The target was the anaerobic benzoate catabolism transcriptional regulator from Bacillota.

Target sequence: MKEKKPINLEIGQNVKQIRENAGLTQERLAELIGLGVKHLSAIECGAVGVSLATLKQLCVLLSVPADAILFGIESSNSEAERSAALQFLTDRLSHLPDADFWATKEILDKLLEVMARSR

Starting antibody Fv, numbered sequentially along each chain: VH: EVQLVESGGGLVQPGGSLRLSCAASGFAISGPRMHWVRQAPGKGLEWVASINPNIGVTSYADSVKGRFTISADTSKNTAYLQMNSLRAEDTAVYYCARAEWLRPGSSSGKWSIYILYWGQGTLVTVSS VL: DIQMTQSPSSLSASVGDRVTITCRASQSIGNNLAWYQQKPGKAPKLLIYSASNLQSGVPSRFSGSRSGTDFTLTISSLQPEDFATYYCQQNYGTPLTFGQGTKVEIK

Here is the predicted structure of the unmutated complex.
Amino acid sequence: MKEKKPINLEIGQNVKQIRENAGLTQERLAELIGLGVKHLSAIECGAVGVSLATLKQLCVLLSVPADAILFGIESSNSEAERSAALQFLTDRLSHLPDADFWATKEILDKLLEVMARSR
Amino acid sequence: EVQLVESGGGLVQPGGSLRLSCAASGFAISGPRMHWVRQAPGKGLEWVASINPNIGVTSYADSVKGRFTISADTSKNTAYLQMNSLRAEDTAVYYCARAEWLRPGSSSGKWSIYILYWGQGTLVTVSS
Amino acid sequence: DIQMTQSPSSLSASVGDRVTITCRASQSIGNNLAWYQQKPGKAPKLLIYSASNLQSGVPSRFSGSRSGTDFTLTISSLQPEDFATYYCQQNYGTPLTFGQGTKVEIK
């Protein structure tokens, strides 16, 4: 199994942040630029690189400078970004072995209880 | 010269509707964001709605969700705000605004979107 | 929602004074903050973006800074054309929110 290249990890994360800033799911962005959803997911996680053709498509579609894709955007908190983060956490939890899932849930429940009381 | 010109404001009774227009010149509205921002008489600025004109993604303030609809027609270089079920608290000057990606000149600055251009505003008065 | 608490709500100052306006975010927003100037009967104008960066055409007497969630707009030597209302605005997330404004008046 090939190790992911650092440049692909960096640019993939930037693509993800820009997609979330635009308020798009992976499914919707993939549809708009004519990629498969699995291909877009692979780009965002750094498993494959972004082609120059895809880079140009993103710039035009999202009205984003190429420099922002290559070097990144300022972190932001959008409704879509929060929803995507929640979806991601849910997916990771759902793939845990049962023992790990229940242990994680117990830890999260206690953490959330403490945070609610300290407010 | 970049210019945004709002129109369509006026006096309307509660429960009524108005459609605001924002005609752009000197640039294409196909950009990262167009906004509507309102200002009640003697009060501060309140964001109302946003659209990415290329992809049609919109967002709304909670105070207007379900009543207002932002849209853009890139062929007419115009953004719109359809306002339905108007209330007295919707009385304000409505500004159309264009945001752009900006990056600090420093080597460590990152891009983000900021409102850069504003129209002159159009007054909407909701009164019996 | 991110609340932007701006202070003072108004101030009186003389030409040549150093003026400082503050804005506090209710949570971390990084550098996702802009300052706008609005003169009576006019639309707002961008002064500062990304907390500290001067927009093109804005005089160098304007500056911005950040310390954590506290943001400051400073006018180093107030000029007659600077009498206006100033707003901070966060662009970290929707809903986009503004401070309530600071009116700077002639003493």
């Amino acid at each position: 199994m090939k190790e992911k290249k650092p440049i692909n990890l960096e640019i993939g994360q930037n693509v993800k942040q820009i997609r979330e800033n635009a308020g798009l799911t992976q499914e919707r962005l993939a549809e708009l630029i004519g990629l498969g959803v699995k291909h877009l997911s692979a780009i965002e996680c750094g498993a494959v690189g972004v082609s120059l053709a895809t880079l140009k498509q993103l710039c035009v579609l999202l009205s984003v400078p190429a420099d922002a894709i290559l070097f990144g955007i300022e972190s932001s908190n959008s409704e879509a970004e929060r929803s995507a983060a929640l979806q991601f956490l849910t997916d990771r939890l759902s793939h845990l072995p049962d023992a790990d899932f229940w242990a994680t849930k117990e830890i999260l429940d206690k953490l959330l209880e403490v945070m609610a009381r300290s407010r | 010269e970049v210019q945004l010109v709002e129109s369509g404001g006026g006096l309307v009774q509660p429960g009524g509707s108005l459609r605001l227009s924002c005609a752009a010149s000197g640039f294409a509205i196909s950009g990262p964001r167009m906004h509507w921002v309102r200002q009640a008489p003697g009060k501060g600025l309140e964001w109302v709605a946003s659209i990415n004109p290329n992809i049609g993604v919109t967002s709304y303030a909670d105070s207007v969700k379900g009543r207002f609809t932002i849209s853009a027609d890139t062929s007419k270089n115009t953004a719109y705000l359809q306002m339905n079920s108007l209330r007295a608290e919707d009385t304000a000057v409505y500004y159309c605004a264009r945001a752009e990606w900006l990056r600090p000149g420093s080597s460590s600055g990152k891009w983000s979107i900021y409102i850069l251009y504003w129209g002159q505003g159009t007054l909407v008065t909701v009164s019996s | 929602d991110i609340q932007m608490t701006q202070s003072p709500s108004s101030l009186s100052a003389s030409v040549g004074d150093r003026v400082t306006i503050t804005c506090r975010a209710s949570q971390s927003i990084g550098n996702n903050l802009a300052w706008y100037q609005q003169k009576p009967g006019k639309a707002p104008k961008l002064l500062i973006y990304s907390a500290s960066n001067l927009q093109s055409g804005v005089p160098s007497r304007f500056s911005g800074s950040r310390s954590g969630t506290d943001f400051t707009l400073t006018i180093s030597s107030l000029q007659p054309e600077d009498f206006a209302t100033y707003y901070c605005q966060q662009n970290y997330g929707t809903p986009l929110t503004f401070g309530q404004g600071t009116k700077v008046e002639i003493k």

Every structure and outcome here was a prediction, with no affinity measurement behind it.

## Candidate 1

The first candidate changed VH asparagine 52 to methionine, glycine 109 to arginine, lysine 110 to arginine and serine 112 to alanine, and the modelled interface improved.

In CDR-H2, Asn52 had only grazed target Leu62, whereas methionine settled against Ala22. In CDR-H3, Arg109 reached target Phe71 and Phe88, where glycine had made no lasting contact. Arg110 kept lysine's packing on target Ile73 and Glu74, extended it to Gly72 and Ala84, and hydrogen-bonded to the Ile73 backbone. Ala112 rested more fully on Glu74. The added packing plausibly outweighed lost polar contacts with target Asp67, though no single mutation could be credited. This became the best design so far.

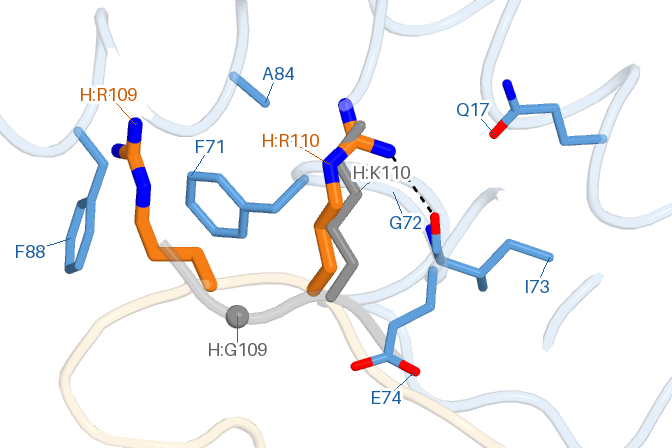
VH lysine 110 to arginine and glycine 109 to arginine near target Phe71, Ile73 and Phe88, with old side chains gray (laid onto the new pose), new ones orange and target residues blue. Each close-up shows one of several predicted models, with close polar atoms joined by dashes; a bond that most other predictions lack is treated as absent in the text.

## Candidate 2

With VH proline 104 to leucine and VL asparagine 32 to arginine, the next candidate outperformed the best design so far in silico.

Both sites converged on target Glu74. VH Leu104 packed against it, which proline had not done. In CDR-L1, Asn32 had only brushed this loop, while the longer arginine lay along Glu74 and hydrogen-bonded to its backbone. VH Arg109 also gained a salt bridge to target Asp67. Closer enclosure of Glu74 probably helped, and both mutations were carried forward.

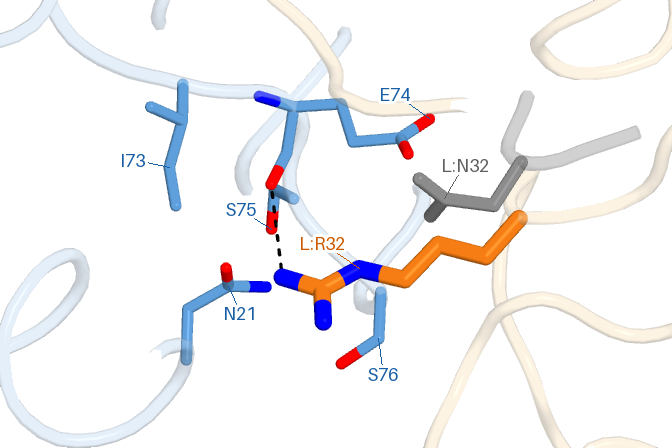
VL asparagine 32 to arginine beside target Ile73, Glu74, Ser75 and Ser76.

## Candidate 3

VH serine 30 to proline, arginine 103 to tyrosine and tryptophan 111 to tyrosine, together with VL arginine 32 to asparagine, left the prediction essentially level.

VH Pro30 preserved a backbone hydrogen bond to target Ser63, and neither residue at 103 held the target. VH Tyr111 reproduced tryptophan's packing on target Pro65, Asp67 and Ala68 and its backbone pairing with Gly72 and Glu74. VL Asn32 bonded to the backbone of target Ser75 instead of Glu74. Contacts were largely preserved or traded, and nothing was kept.

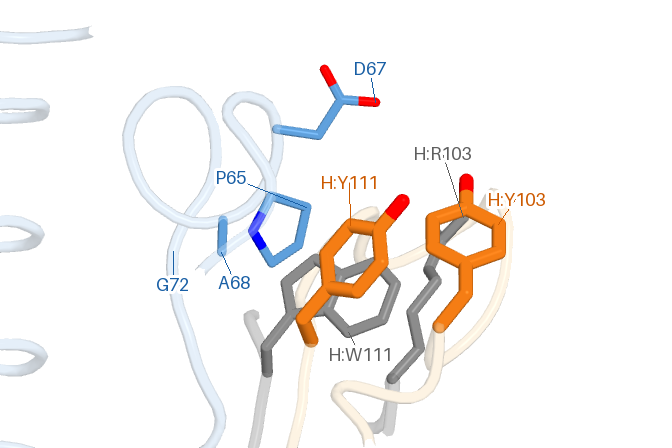
VH tryptophan 111 to tyrosine and arginine 103 to tyrosine, with target Pro65, Asp67, Ala68 and Gly72.

## Candidate 4

Changing VH methionine 34 to isoleucine and isoleucine 55 to valine made no clear difference in silico.

Position 34 had no stable target contact in either form. In CDR-H2, Ile55 had covered a hydrophobic patch of target Leu24, Leu32 and Leu61. The shorter valine let go of Leu24, but VH Val57 took over that contact, which may explain the even result. Neither mutation was retained.

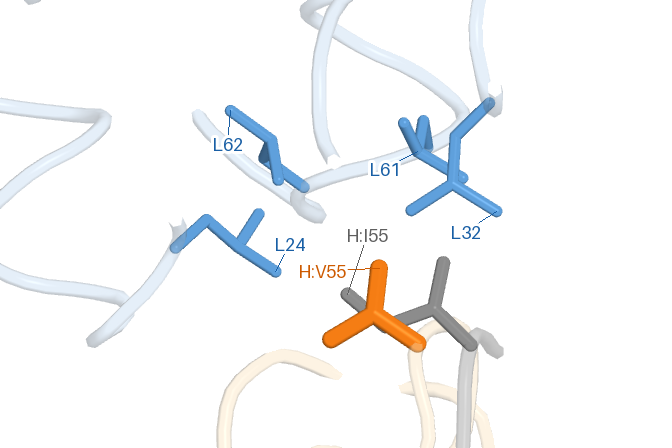
VH isoleucine 55 to valine against target Leu24, Leu32, Leu61 and Leu62.

## Candidate 5

VH isoleucine 55 to valine, now paired with arginine 110 to lysine, scored on a par with the best design so far.

Valine behaved as before. Lys110 kept arginine's contact with target Gly72 and its hydrogen bond to the Phe71 backbone, losing the one to Ile73. Either long, positive side chain seemed able to serve these backbone carbonyls. The design stayed as it was.

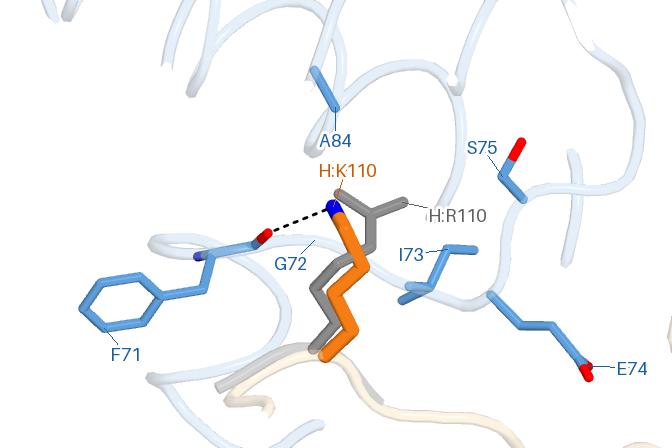
VH arginine 110 to lysine beside target Phe71, Gly72 and Ile73.

## Candidate 6

When VH arginine 33 went to histidine and VL serine 50 to asparagine, the modelled interface deteriorated sharply.

Arg33, in CDR-H1, had hydrogen-bonded to both the side chain and backbone of target Asn21, and the shorter histidine lost that hold. Ser50, in CDR-L2, had hydrogen-bonded to target Glu74, which asparagine scarcely reached. VH Tyr114 lost its contacts with Glu74 too. With separate polar anchors gone, the blame could not be divided, and the candidate was dropped.

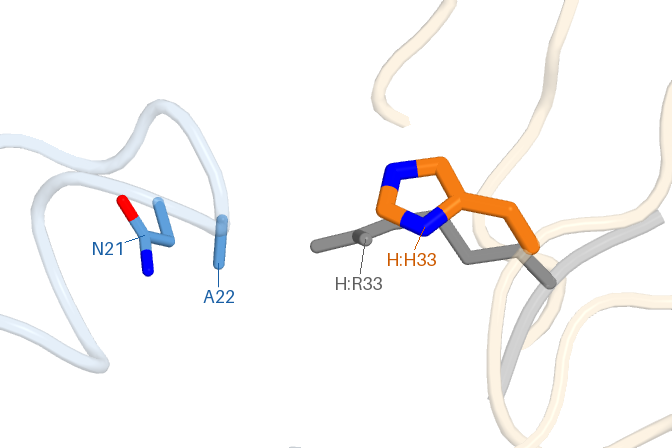
VH arginine 33 to histidine near target Asn21 and Ala22.

## Candidate 7

A candidate carrying VH arginine 33 to tyrosine and VL arginine 32 to tyrosine underperformed in silico.

VH Tyr33 still bonded to the backbone of target Asn21, but no longer to its side chain. VL Tyr32 kept arginine's contacts with target Glu74 and spread onto Ser75 and Ser76. The weaker hold on Asn21 was a plausible cause, as was removing positive charge near Glu74. Both arginines stayed.

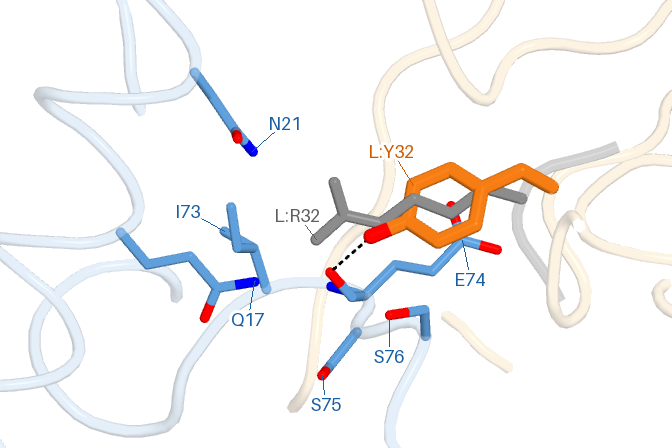
VL arginine 32 to tyrosine along target Glu74, Ser75 and Ser76.

## Candidate 8

VH serine 108 to valine and tyrosine 114 to isoleucine produced no appreciable change in the modelled interface.

Ser108 had merely skimmed target Phe88, and valine made no lasting contact. Ile114 gave up tyrosine's packing and hydrogen bond with target Glu74. However, VL Arg32 formed a salt bridge with that glutamate and VH Trp111 bonded to target Asp67, perhaps compensating. The mutations were set aside.

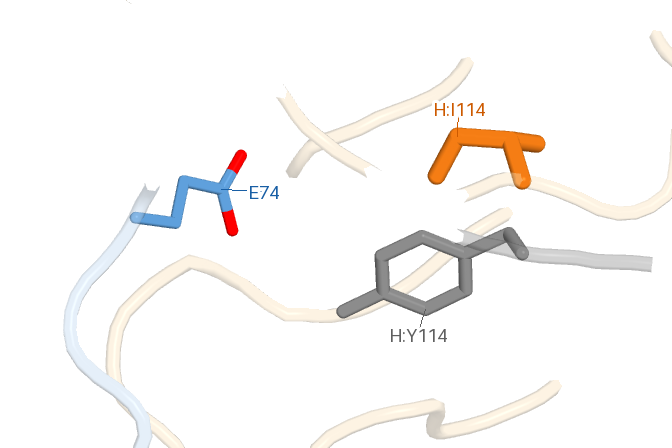
VH tyrosine 114 to isoleucine near target Glu74.

## Candidate 9

VL serine 28 to arginine with serine 50 to asparagine scored far below the best design so far.

Arg28 replaced a glancing contact at target Ser76 with a salt bridge to Glu81. Yet Asn50 again lost the hydrogen bond to target Glu74, and VH Tyr114 stopped packing there. Both candidates containing Asn50 had fallen steeply, suggesting that serine's small hydroxyl suited this spot, although that mutation was never tried alone. The candidate was discarded.

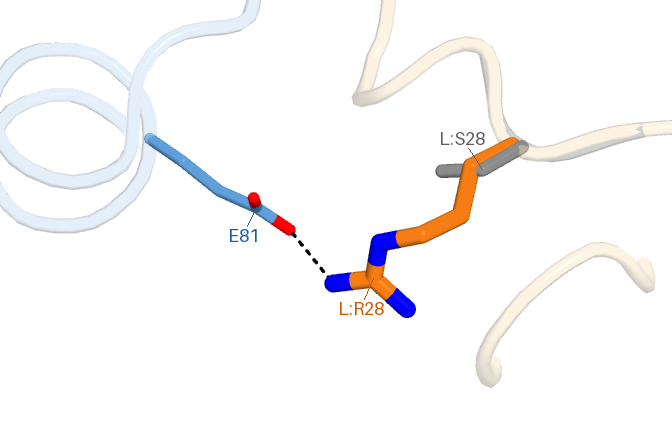
VL serine 28 to arginine near target Glu81, with the old binder laid onto the new pose.

## Candidate 10

The tenth candidate combined VH glycine 31 to tyrosine, arginine 33 to isoleucine and asparagine 54 to lysine with VL asparagine 31 to serine, and the modelled interface deteriorated.

VH Tyr31 exchanged a backbone hydrogen bond to target Ser63 for packing. Nonpolar Ile33 lost target Asn21. Lys54 leaned on target Leu61, abandoning asparagine's hydrogen bonds to Ser63 and the Val60 backbone. VL Ser31 still bonded to target Glu81, now through its own backbone. Packing apparently substituted poorly for these VH hydrogen bonds, and none of the mutations survived.

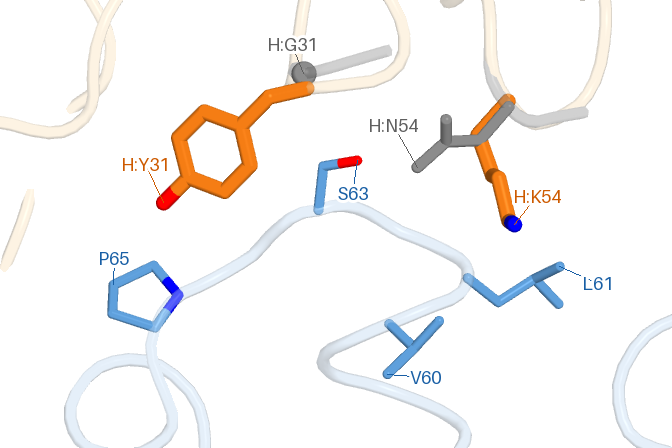
VH asparagine 54 to lysine and glycine 31 to tyrosine beside target Val60, Leu61 and Ser63.

## Candidate 11

VH arginine 33 to proline plus isoleucine 55 to valine scored below the best design so far.

Val55 kept the whole leucine patch covered. Pro33 lost target Asn21, and the neighbouring VH Ser30, Gly31 and Pro32 all released target Ser63. Since valine had been tolerated earlier, proline was the likelier culprit, seemingly unsettling CDR-H1 beyond its own position. The pair was rejected.

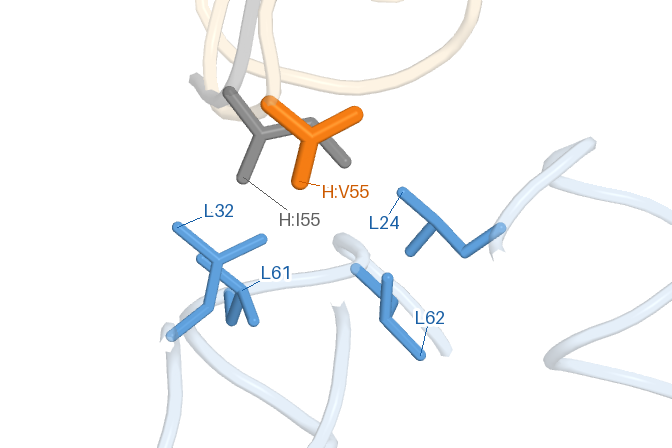
VH isoleucine 55 to valine among target Leu24, Leu32, Leu61 and Leu62.

## Candidate 12

Next came VH arginine 33 to proline, serine 107 to threonine and arginine 109 to proline, with VL asparagine 31 to serine, and the combination underperformed in silico.

VH Pro33 again lost target Asn21, and Thr107 gave up a faint contact with target Phe88. Pro109 still lay on target Phe71 but could not form a salt bridge to Asp67, a role that VH Arg103 took over. VL Ser31 lost the hydrogen bond to target Glu81. The result fitted the pattern at position 33 without isolating it, and nothing was carried forward.

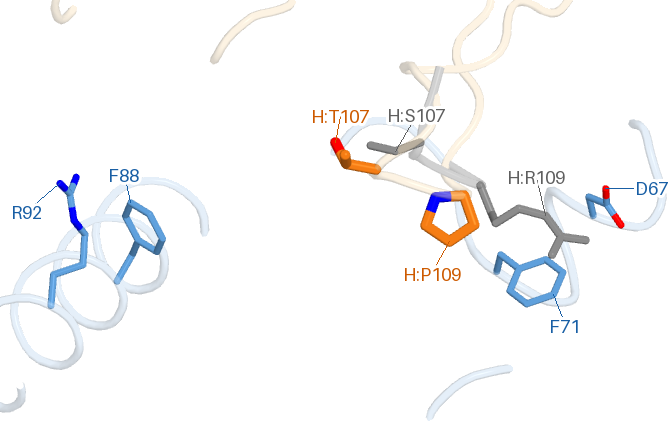
VH arginine 109 to proline and serine 107 to threonine near target Asp67, Phe71, Phe88 and Arg92.

## Candidate 13

VH isoleucine 55 to valine together with tryptophan 111 to tyrosine scored above the best design so far.

Val55 held target Leu32 and Leu61, while VH Val57 covered Leu24 and VH Asn54 gained a hydrogen bond to the Leu61 backbone. Tyr111 preserved tryptophan's contacts, and VH Arg109 now also packed against target Asp67. The smaller side chains may have let their neighbours settle, but each had appeared in neutral candidates, and the contacts did not fully explain the gain. Both were kept.

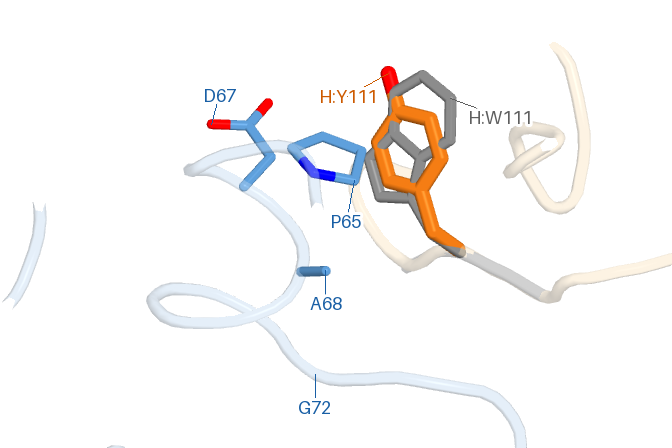
VH tryptophan 111 to tyrosine against target Pro65, Asp67, Ala68 and Gly72.

## Candidate 14

With VH glycine 31 to histidine, serine 107 to phenylalanine, tyrosine 111 to histidine and tyrosine 114 to asparagine, the modelled interface deteriorated.

His31, like glycine, hardly met target Ser63. Phe107 kept serine's contact with target Phe88 and added Arg92. His111 retained the backbone pairing but lost target Ala68, and Asn114 lost Glu74 entirely. Losing Tyr114 had been tolerated once, so the smaller ring at 111, or uncompensated losses at both sites, may have been responsible. These mutations were not kept.

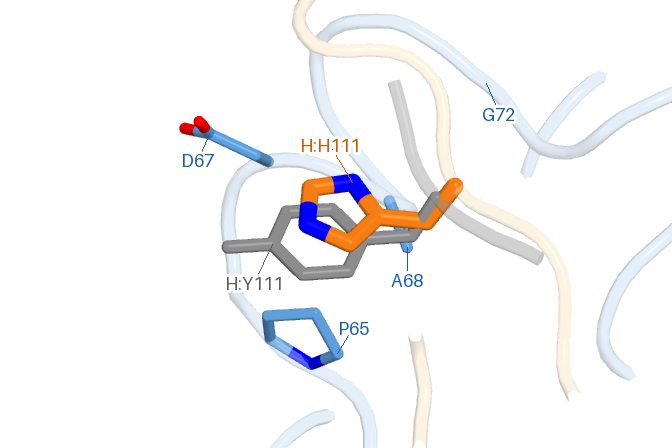
VH tyrosine 111 to histidine with target Pro65, Asp67, Ala68 and Gly72.

## What the predictions favored

Candidate 13 was the best overall, with a confidently modelled interface that scored far above the start.

Final sequence: VH: EVQLVESGGGLVQPGGSLRLSCAASGFAISGPRMHWVRQAPGKGLEWVASIMPNVGVTSYADSVKGRFTISADTSKNTAYLQMNSLRAEDTAVYYCARAEWLRLGSSSRRYAIYILYWGQGTLVTVSS VL: DIQMTQSPSSLSASVGDRVTITCRASQSIGNRLAWYQQKPGKAPKLLIYSASNLQSGVPSRFSGSRSGTDFTLTISSLQPEDFATYYCQQNYGTPLTFGQGTKVEIK

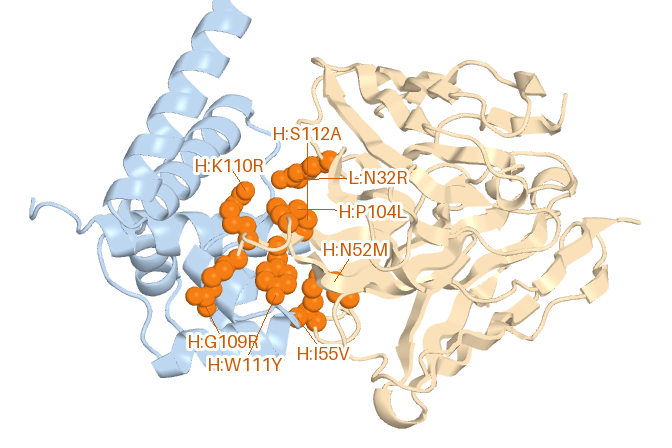
The final complex, with the target pale blue, the binder pale orange and side chains that differ from the start as orange spheres.

The predictions favored polar anchors at separate sites: VH Arg33 on target Asn21, VH Asn54 on Ser63 and the Val60 and Leu61 backbone, and VL Ser50 on Glu74. Target Glu74 was further enclosed by VH Leu104, Ala112 and Tyr114 and by VL Arg32.

Elsewhere they favored aliphatic side chains at VH 55 and 57 for the target's leucine patch, and methionine at VH 52 against Ala22. VH Trp101 lay over target Val64, Pro65 and Ile73, while tyrosine or tryptophan at VH 111 covered Pro65 and Ala68 and paired its backbone with Gly72 and Glu74. Long, positive side chains at VH 109 and 110 suited target Asp67 and the backbone around Phe71.

The clearest things to avoid, though always tested alongside other mutations, were replacing VH Arg33 and putting asparagine at VL 50. Extra packing or a new salt bridge elsewhere did not make up for those lost hydrogen bonds in the models.